# Nanobody changes at the surface of an Mth938-like protein

Target, a bacterial Mth938-like domain-containing protein (possibly one domain of it): MRIDFYSFGEVVINGKKYTSDVIIFPNKVNSSWWRKEGHELNMEDIKGIIEAAPKVLIVGTGAFGYVEVKQEVKEFLKSNNIELIAEPTDKSCKLYNEKFQAEEQVIAALHLTC

Starting nanobody: QVQLQESGGGLVQPGGSLRLSCAASGDISGFLSMGWYRQSPGKQRELVATIFYGGNTRHVYSVKGRFTISRENAKNAWYLQMNSLKPEDTGVYYCHAVDEKAKQSWGQGTQVTVSS

Structure prediction before any mutation:
């Protein structure tokens, strides 16, 4: 899946517009992704991502970078050789497209707003 | 605290096969990942393969097509089938698991030696 465009509160992926937080899998978008704490990424939030067994997880931490990836998540990803990239969402979108075009097994989890 | 114990290591000729087993002392349904690492002399421990809680698997490139990870939830166990073994596969193989709180569990290791 390729990100065509991101701005505050919206992302366009393969020509389709999304206005809620998304997970971009290789062949689908989960447009109903919800986190227990709005500005945190916890183990409960990534179970579906873990199941997809990616090489790279890109986390878009929101327009202002407010989403905190919790230490347990960082430790889990490291112990399973999953590279974590956590950046503000506009930067994360660019990095995702680079990894996707390089044919890396990448998943993006994007927070679209603040 | 869940304890892990490996078995099935040994000496094998190049091109041979071994099957490693990891037995857990308790229920493995709480693990998000179960896997195998190996350590060659003088090198750091490296990931070989992982099976995730929903059954999807991942193998490192050097073993892809030759090694297969699997699990048996009813037996609280997972396995590494190693085919077409090469001398560079020689090392100590450790089973590894990570639970929902990111707590890691390790086995003691089993020696695999591939030599003619």
């Amino acid at each position: 899946m390729r990100i065509d465009f991101y701005s505050f509160g919206e992302v366009v992926i393969n020509g389709k517009k999304y206005t809620s937080d998304v997970i971009i899998f290789p062949n689908k978008v989960n447009s109903s992704w919800w986190r227990k704490e709005g500005h945190e990424l916890n183990m409960e939030d990534i179970k579906g991502i873990i199941e997809a067994a990616p090489k790279v997880l890109i986390v878009g931490t929101g327009a202002f970078g407010y989403v905190e990836v919790k230490q347990e998540v960082k430790e889990f990803l490291k112990s399973n050789n999953i590279e974590l990239i956590a950046e503000p969402t506009d930067k994360s979108c660019k990095l995702y497209n680079e990894k996707f075009q390089a044919e890396e097994q990448v998943i993006a989890a994007l927070h679209l707003t603040c | 605290q869940v304890q892990l114990q490996e078995s099935g290591g040994g000496l094998v000729q190049p091109g041979g096969s071994l099957r490693l087993s990891c037995a857990a002392s308790g229920d493995i349904s709480g693990f998000l990942s179960m896997g195998w690492y190996r350590q060659s002399p003088g090198k750091q421990r490296e990931l070989v393969a992982t099976i995730f809680y929903g059954g999807n698997t991942r193998h490192v490139y050097s073993v892809k097509g030759r090694f297969t990870i699997s699990r048996e939830n009813a037996k609280n166990a997972w396995y590494l089938q190693m085919n077409s073994l090469k001398p560079e596969d020689t090392g100590v193989y450790y089973c590894h698991a990570v639970d929902e709180k990111a707590k890691q569990s390790w086995g003691q290791g089993t020696q695999v030696t591939v030599s003619s």

The site comprised the target's helical residues Met43, Lys47, Ile50, Glu51, Glu72, Glu75, Phe76, Ser79 and Asn80, and its loop residues Ala53, Pro54, Lys55, Asn81 and Ile82. All structures and rankings here were computed, and none was measured. Changes always refer to the nanobody, numbered sequentially rather than by an antibody scheme.

## Round 1

In p.Ser33Asn + p.Thr50His, the CDR1 serine had rested on target Phe76 and hydrogen-bonded to Asn80, which the CDR2 threonine only grazed. The pair scored far below the starting design and was dropped. No reliable complex emerged, perhaps because larger side chains crowded target Asn80.

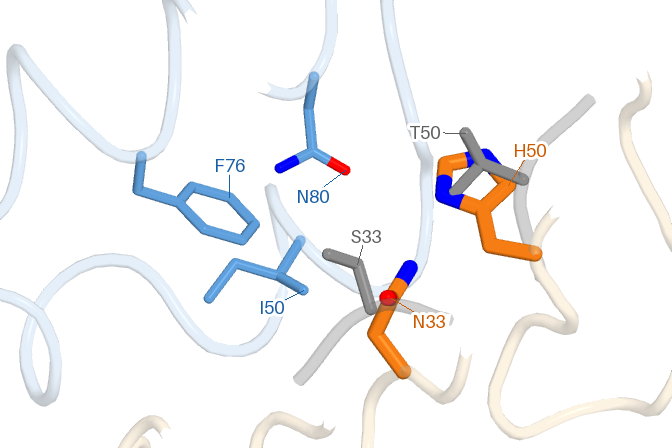
p.Ser33Asn + p.Thr50His near target Ile50, Phe76 and Asn80, with old side chains gray, new ones orange and target residues blue. In every panel, a dashed line is a polar contact in that particular model; the text counts only contacts that most of the models share.

## Round 2

Next came p.Phe52Met + p.Arg58Asp in CDR2. Phe52 had lain against target Ile50, Ala53 and Asn80, while Arg58 hydrogen-bonded to the backbone of target Pro54. The variant ranked far worse and could not be placed with confidence. Methionine lacks a flat ring and aspartate cannot donate arginine's hydrogen bond, so either could have been responsible.

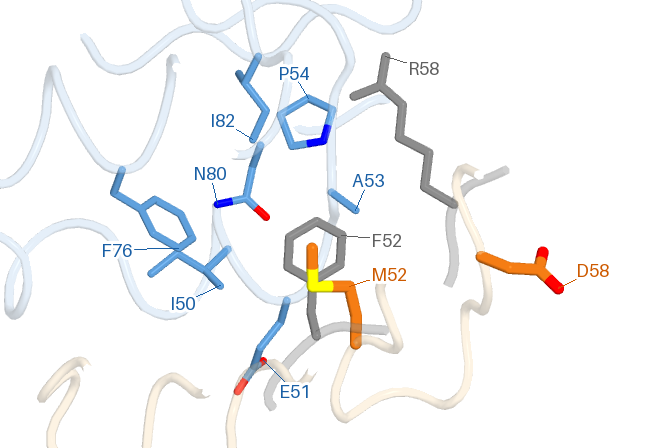
p.Phe52Met + p.Arg58Asp beside target Ile50, Ala53, Pro54 and Asn80.

## Round 3

p.Phe52Leu + p.Glu100Phe replaced the same ring and a CDR3 glutamate that formed a salt bridge with target Lys47. This came out far behind in the prediction, with an uncertain binding mode. Losing the ring, or putting a bulky hydrophobe in the acid's place, may have cost it.

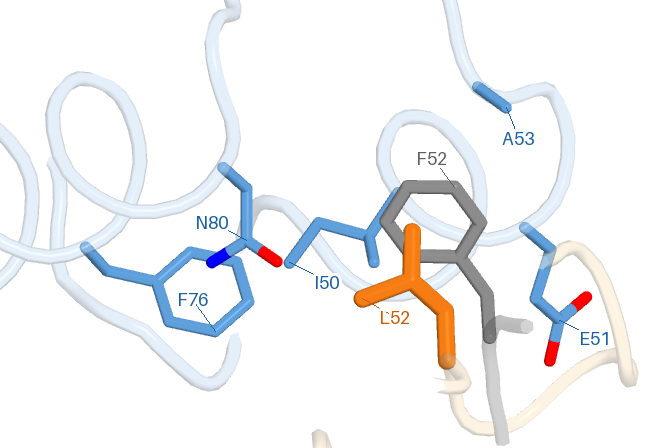
p.Phe52Leu beside target Ile50, Ala53, Phe76 and Asn80.

## Round 4

p.Ser33Gly + p.Asn56His altered the serine bonded to target Asn80 and a CDR2 asparagine that touched and hydrogen-bonded to the backbone of target Glu51. By the score it was far inferior. The complex was unresolved, and the missing serine hydroxyl was one plausible cause.

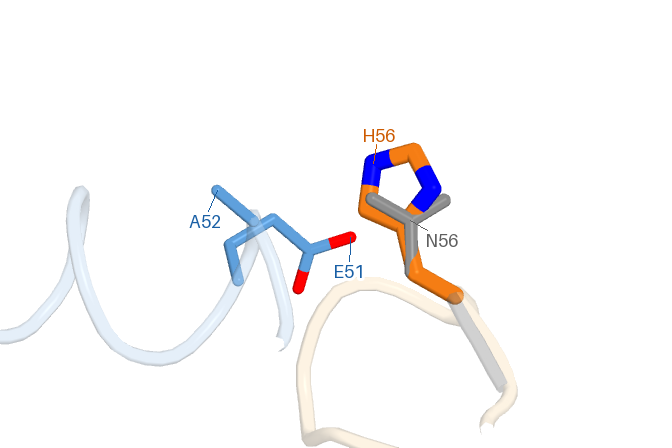
p.Asn56His, overlaid on the earlier pose, near target Glu51 and Ala52.

## Round 5

In p.Tyr53Asn + p.Ala102Leu, the CDR2 tyrosine had covered target Lys47, Ile50 and Glu51 and bonded to the Lys47 backbone. The CDR3 alanine had sat against target Glu72. The result ranked far worse, without a dependable pose. Asparagine offers much less surface than tyrosine, and leucine may have been too large for its place.

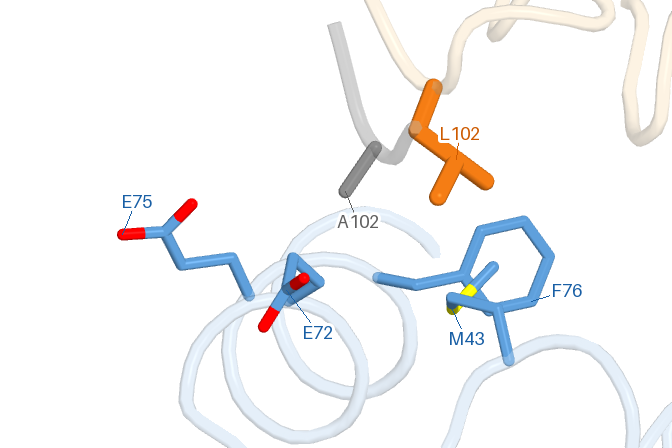
p.Ala102Leu, overlaid on the earlier pose, near target Glu72, Glu75 and Phe76.

## Round 6

p.Ile28Val + p.Glu100Asp shortened a CDR1 residue with no lasting target contact and the glutamate paired with target Lys47. It came out ahead in the prediction and became the best design so far. Val28 stayed off the target, Asp100 gave up the salt bridge and just brushed target Met43, and nanobody Gln104 gained a hydrogen bond to target Ser79. CDR3 may have settled more favorably, though neither change could be credited alone.

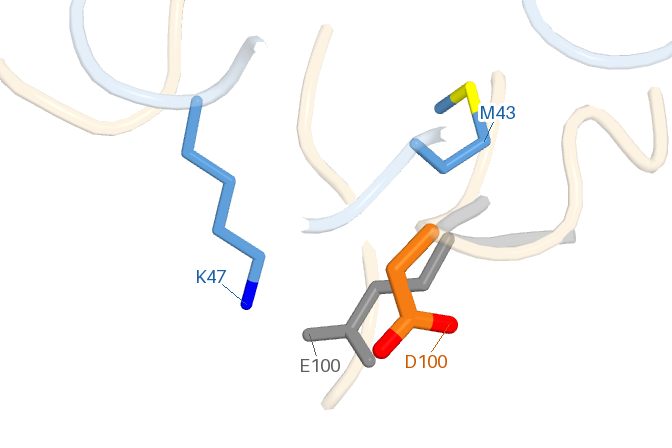
p.Glu100Asp near target Met43 and Lys47.

## Round 7

On that new background came p.Gly54Leu + p.Val98Thr. Gly54 in CDR2 had bonded through its backbone to target Glu51, and Val98 in CDR3 had leaned on target Phe76. The pair scored below the best design so far. Both contacts survived, and nanobody Leu54 and Tyr53 added others with Glu51, but Gln104 lost its bond to target Ser79. Polar threonine may have suited the aromatic ring less well, or leucine may have strained the loop.

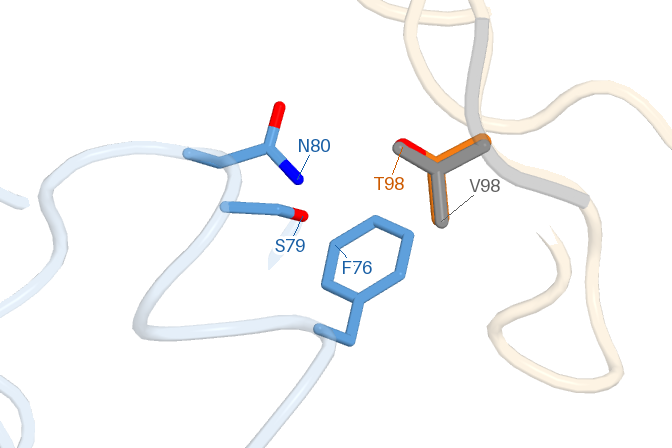
p.Val98Thr beside target Phe76, Ser79 and Asn80.

## Round 8

p.Ser33Gly + p.Asn56Asp revisited the side chains that hydrogen-bonded to target Asn80 and the Glu51 backbone, respectively. The variant was far inferior by the score, and its placement was unreliable. Glycine again removed the hydroxyl, while aspartate put a negative charge near an acidic target residue.

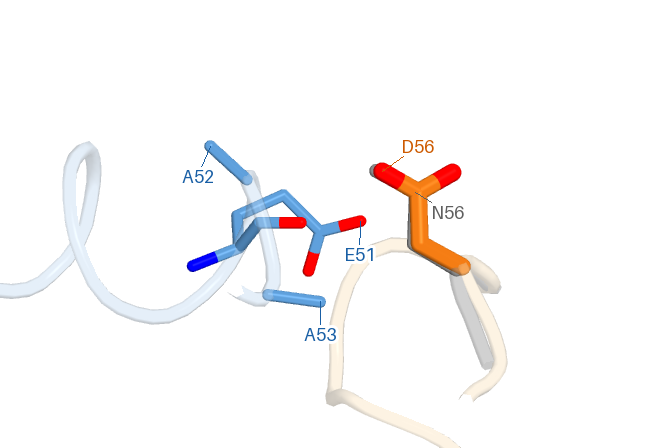
p.Asn56Asp, overlaid on the earlier pose, near target Glu51, Ala52 and Ala53.

## Round 9

In p.Gly55Tyr + p.Asp99Glu, the CDR2 glycine had made a backbone hydrogen bond to target Glu51, and the CDR3 aspartate had skimmed target Met43 and Phe76. It ranked far worse, yielding no trustworthy complex. Glycine allows backbone angles that tyrosine resists, so the CDR2 turn may have been distorted.

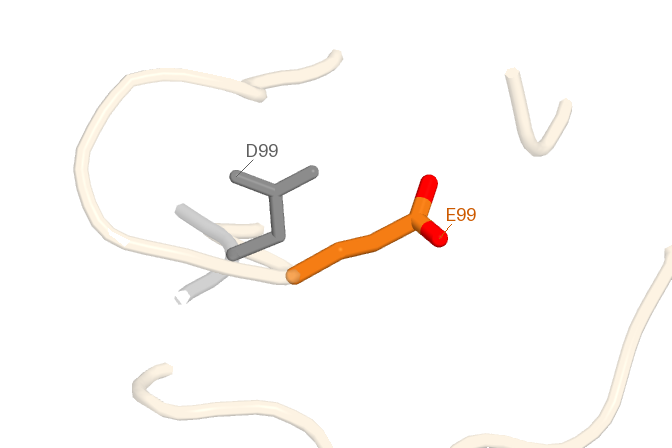
p.Asp99Glu, overlaid on the earlier pose, with no target residue near enough to draw.

## Round 10

p.Phe52Trp + p.Ala102Val enlarged the ring on target Ile50, Ala53 and Asn80 and the alanine on target Glu72 and Phe76. The prediction put it far behind. The nanobody shifted: Trp52 additionally reached target Phe76, while Val102 moved to target Met43, Glu44 and Lys47. Nanobody Leu32 and Ser33 left Phe76, and Ser33 lost its bond to Asn80, suggesting that extra bulk had displaced CDR1.

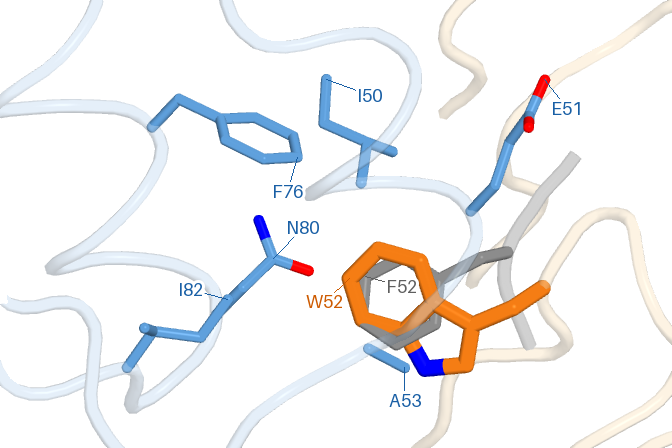
p.Phe52Trp among target Ile50, Ala53, Phe76 and Asn80.

## Round 11

p.Phe52Tyr + p.Asn56Gly modified that same ring and removed the side chain bonded to the target's Glu51 backbone. This scored above the best design so far and replaced it. Tyr52 kept target Ile50 and Ala53 but left Asn80, and Gly56 only grazed Glu51. Framework Tyr37 gained a hydrogen bond to target Asn81, Gln104 settled against target Ser79, and Arg58 let go of target Pro54. A similarly sized ring and a more flexible turn may together have improved the seating.

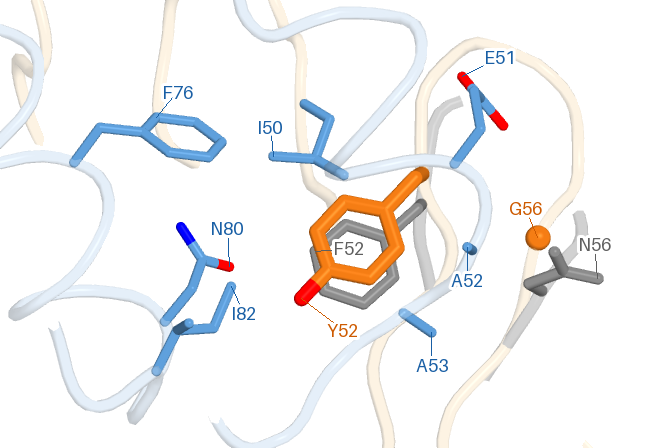
p.Phe52Tyr + p.Asn56Gly near target Ile50, Glu51 and Ala53.

## Round 12

The updated design received p.Tyr52Leu + p.Arg58Thr. Tyr52 had covered target Ile50 and Ala53, and Arg58 had bonded to the backbone of target Asn80 and Asn81. The variant ranked worse. In a shifted pose, Leu52 met target Ile50, Phe76 and Asn80, while Thr58 held Asn80 but not Asn81. New contacts elsewhere apparently did not offset the loss of nanobody Ser33's bond to Asn80 and Tyr37's bonds to Ser79 and Asn81.

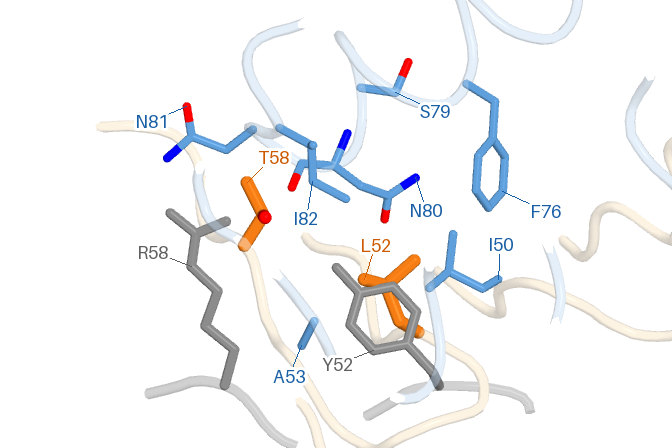
p.Tyr52Leu + p.Arg58Thr near target Ile50, Phe76, Asn80 and Asn81.

## Round 13

p.Tyr52Arg + p.Thr57Gly exchanged the ring on target Ile50 and Ala53 and a CDR2 threonine that lightly touched Ala53. It came out far behind, with no convincing pose. A charged side chain probably suited this nonpolar patch poorly, and another glycine may have loosened the loop.

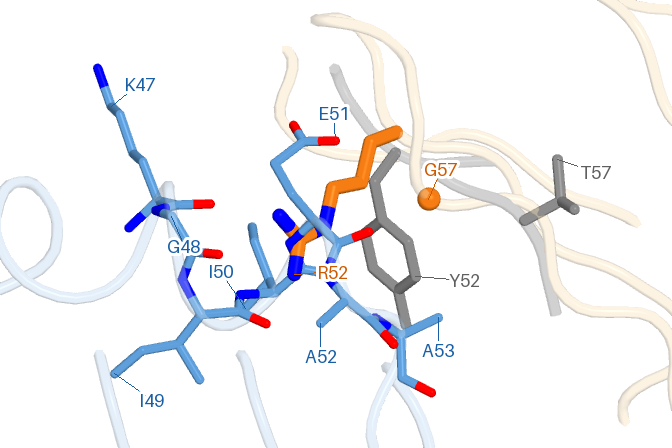
p.Tyr52Arg + p.Thr57Gly, overlaid on the earlier pose, near target Ile50, Glu51 and Ala53.

## Round 14

In p.Lys103Arg + p.Gln104Glu, both in CDR3, the lysine had no persistent target contact, while the glutamine touched and hydrogen-bonded to target Ser79. The score was about level, and the pair was not kept. Arg103 stayed clear of the target and Glu104 preserved both interactions, consistent with either amide or carboxylate accepting a bond from serine.

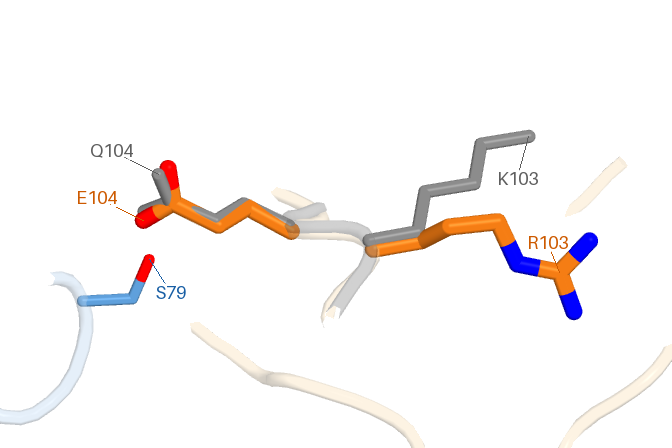
p.Lys103Arg + p.Gln104Glu with target Ser79.

## Round 15

p.Gly54Ala + p.Asp100Leu replaced the glycine whose backbone bonded to target Glu51 and the aspartate at the edge of target Met43. The design was inferior by the score. Ala54 kept the bond and touched Glu51, and Leu100 lay against target Lys47. Nanobody Tyr52 left target Ala53 and bonded to Asn80, while Ser33 and Tyr37 lost their bonds to target Asn80 and Asn81, respectively. That rearrangement may have outweighed the added contact.

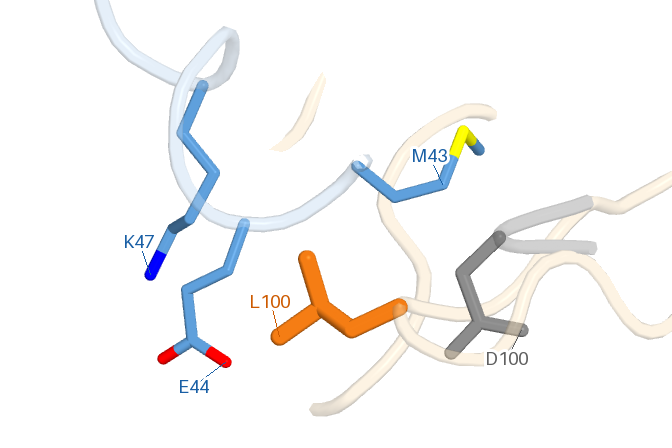
p.Asp100Leu near target Met43, Glu44 and Lys47.

## Round 16

p.Asp100Glu + p.Lys101Glu altered CDR3 residues that had only brushed target Met43 and Glu72, respectively. It scored below the best design so far. The pose moved, with Glu100 making a backbone hydrogen bond to target Lys47 rather than the original salt bridge, and Glu101 skimming target Glu44 and Lys47. Nanobody Leu32 left target Phe76, Ser33 lost Asn80 and Tyr37 lost Ser79. Reversing a charge near target Glu72 may have prompted the move.

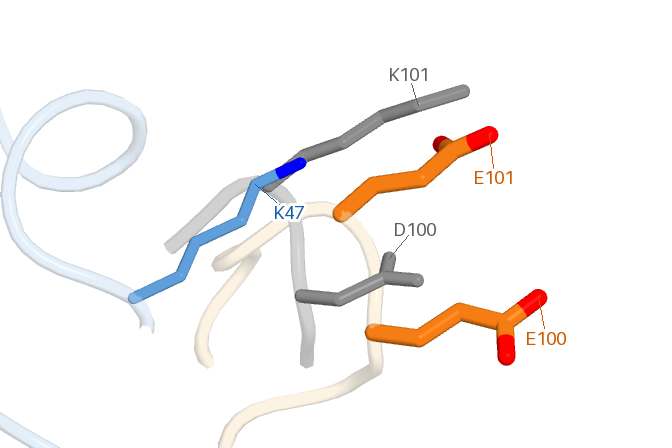
p.Asp100Glu + p.Lys101Glu near target Lys47, with the old binder overlaid on the new pose.

## Round 17

In p.Val98Tyr + p.Ala102Lys, the valine had rested on target Phe76 and the alanine on target Glu72, Glu75 and Phe76. The pair ranked far worse and gave no credible complex. Although lysine could complement the glutamates, there was probably too little room for one or both larger residues.

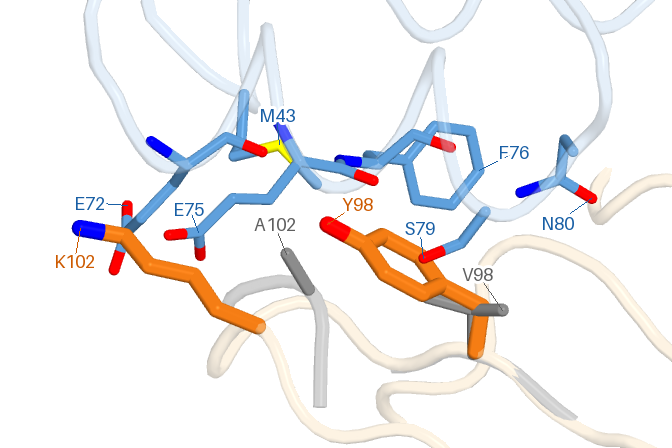
p.Val98Tyr + p.Ala102Lys, overlaid on the earlier pose, near target Glu72, Glu75 and Phe76.

## Round 18

p.Ser33Val + p.His96Tyr replaced the serine at target Phe76 and Asn80 and a CDR3 histidine in faint contact with target Ser79. The prediction placed it far behind, with the pose in doubt. Valine cannot make serine's side-chain hydrogen bond, though the larger tyrosine could also have interfered.

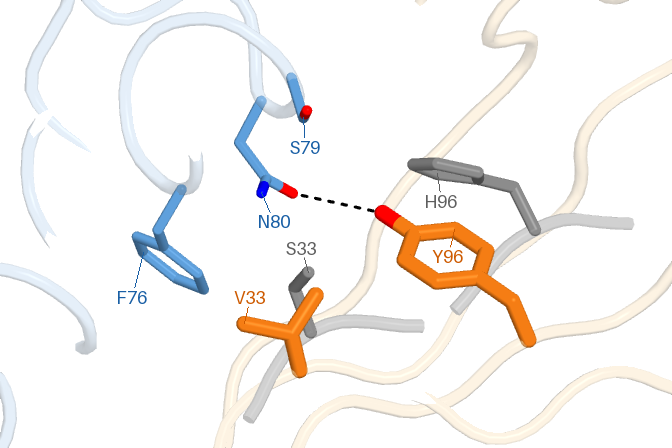
p.Ser33Val + p.His96Tyr near target Phe76, Ser79 and Asn80.

## Round 19

p.Phe31Val + p.Lys103Arg involved CDR1 and CDR3 residues that had no sustained contact with the target. The variant was superior by the score and was kept. Neither new residue engaged the target, but nanobody Tyr52 now reached target Phe76. The effect was presumably indirect, and the contacts did not reveal which change produced it.

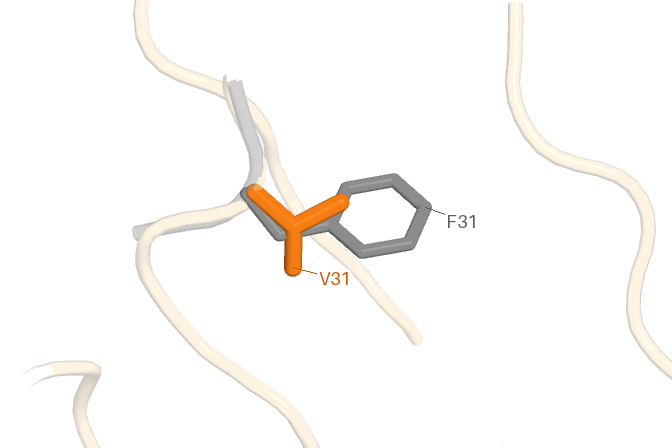
p.Phe31Val, with no target residue near enough to draw.

## The final design

The best design overall came from round 19: QVQLQESGGGLVQPGGSLRLSCAASGDVSGVLSMGWYRQSPGKQRELVATIYYGGGTRHVYSVKGRFTISRENAKNAWYLQMNSLKPEDTGVYYCHAVDDKARQSWGQGTQVTVSS

It carried p.Ile28Val + p.Phe31Val + p.Phe52Tyr + p.Asn56Gly + p.Glu100Asp + p.Lys103Arg. It ranked far better than the start, and its interface was predicted with confidence.

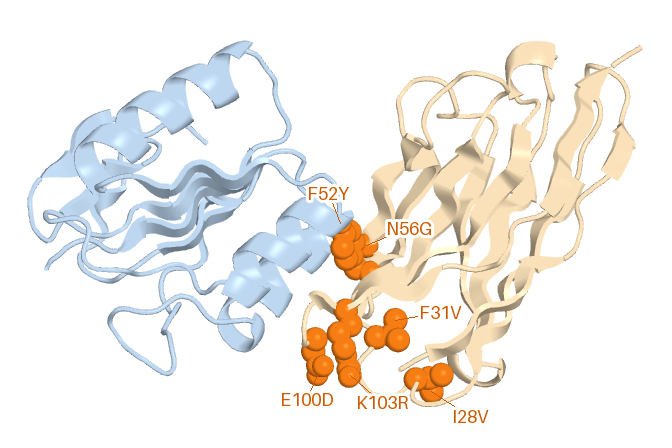
The final complex, with the target pale blue, the nanobody pale orange and the side chains that differ from the start as orange spheres.

## What this target wants

Because changes came in pairs, preferences at single positions remain inferences. The predictions favored a snug cover over target Ile50, Ala53 and Phe76, supplied by nanobody Leu32, Tyr52, Val98 and Ala102. Position 52 did best with tyrosine or phenylalanine, while designs with methionine, leucine, tryptophan or arginine there fell behind. Position 98 appeared to suit a compact hydrophobe, and every design that enlarged Ala102 ranked far worse.

Hydrogen bonds surrounded this patch: nanobody Ser33 to target Asn80, Tyr37 to Ser79 and Asn81, Arg58 to the Asn81 backbone, and Gln104 to Ser79, where glutamate also seemed tolerated. Every design that replaced Ser33 ranked far worse, which argued for a small hydroxyl side chain there. In CDR2, the predictions favored keeping Tyr53 and using glycine at positions 54 to 56, with the backbones of Gly54 and Gly55 bonding to target Glu51.

The salt bridge to target Lys47 proved dispensable in the models, and short Asp100 accompanied the better designs. The predictions weighed against extra bulk near target Phe76, charge on the Ile50 patch, and new contacts gained at the expense of the hydrogen bonds to target Ser79, Asn80 and Asn81.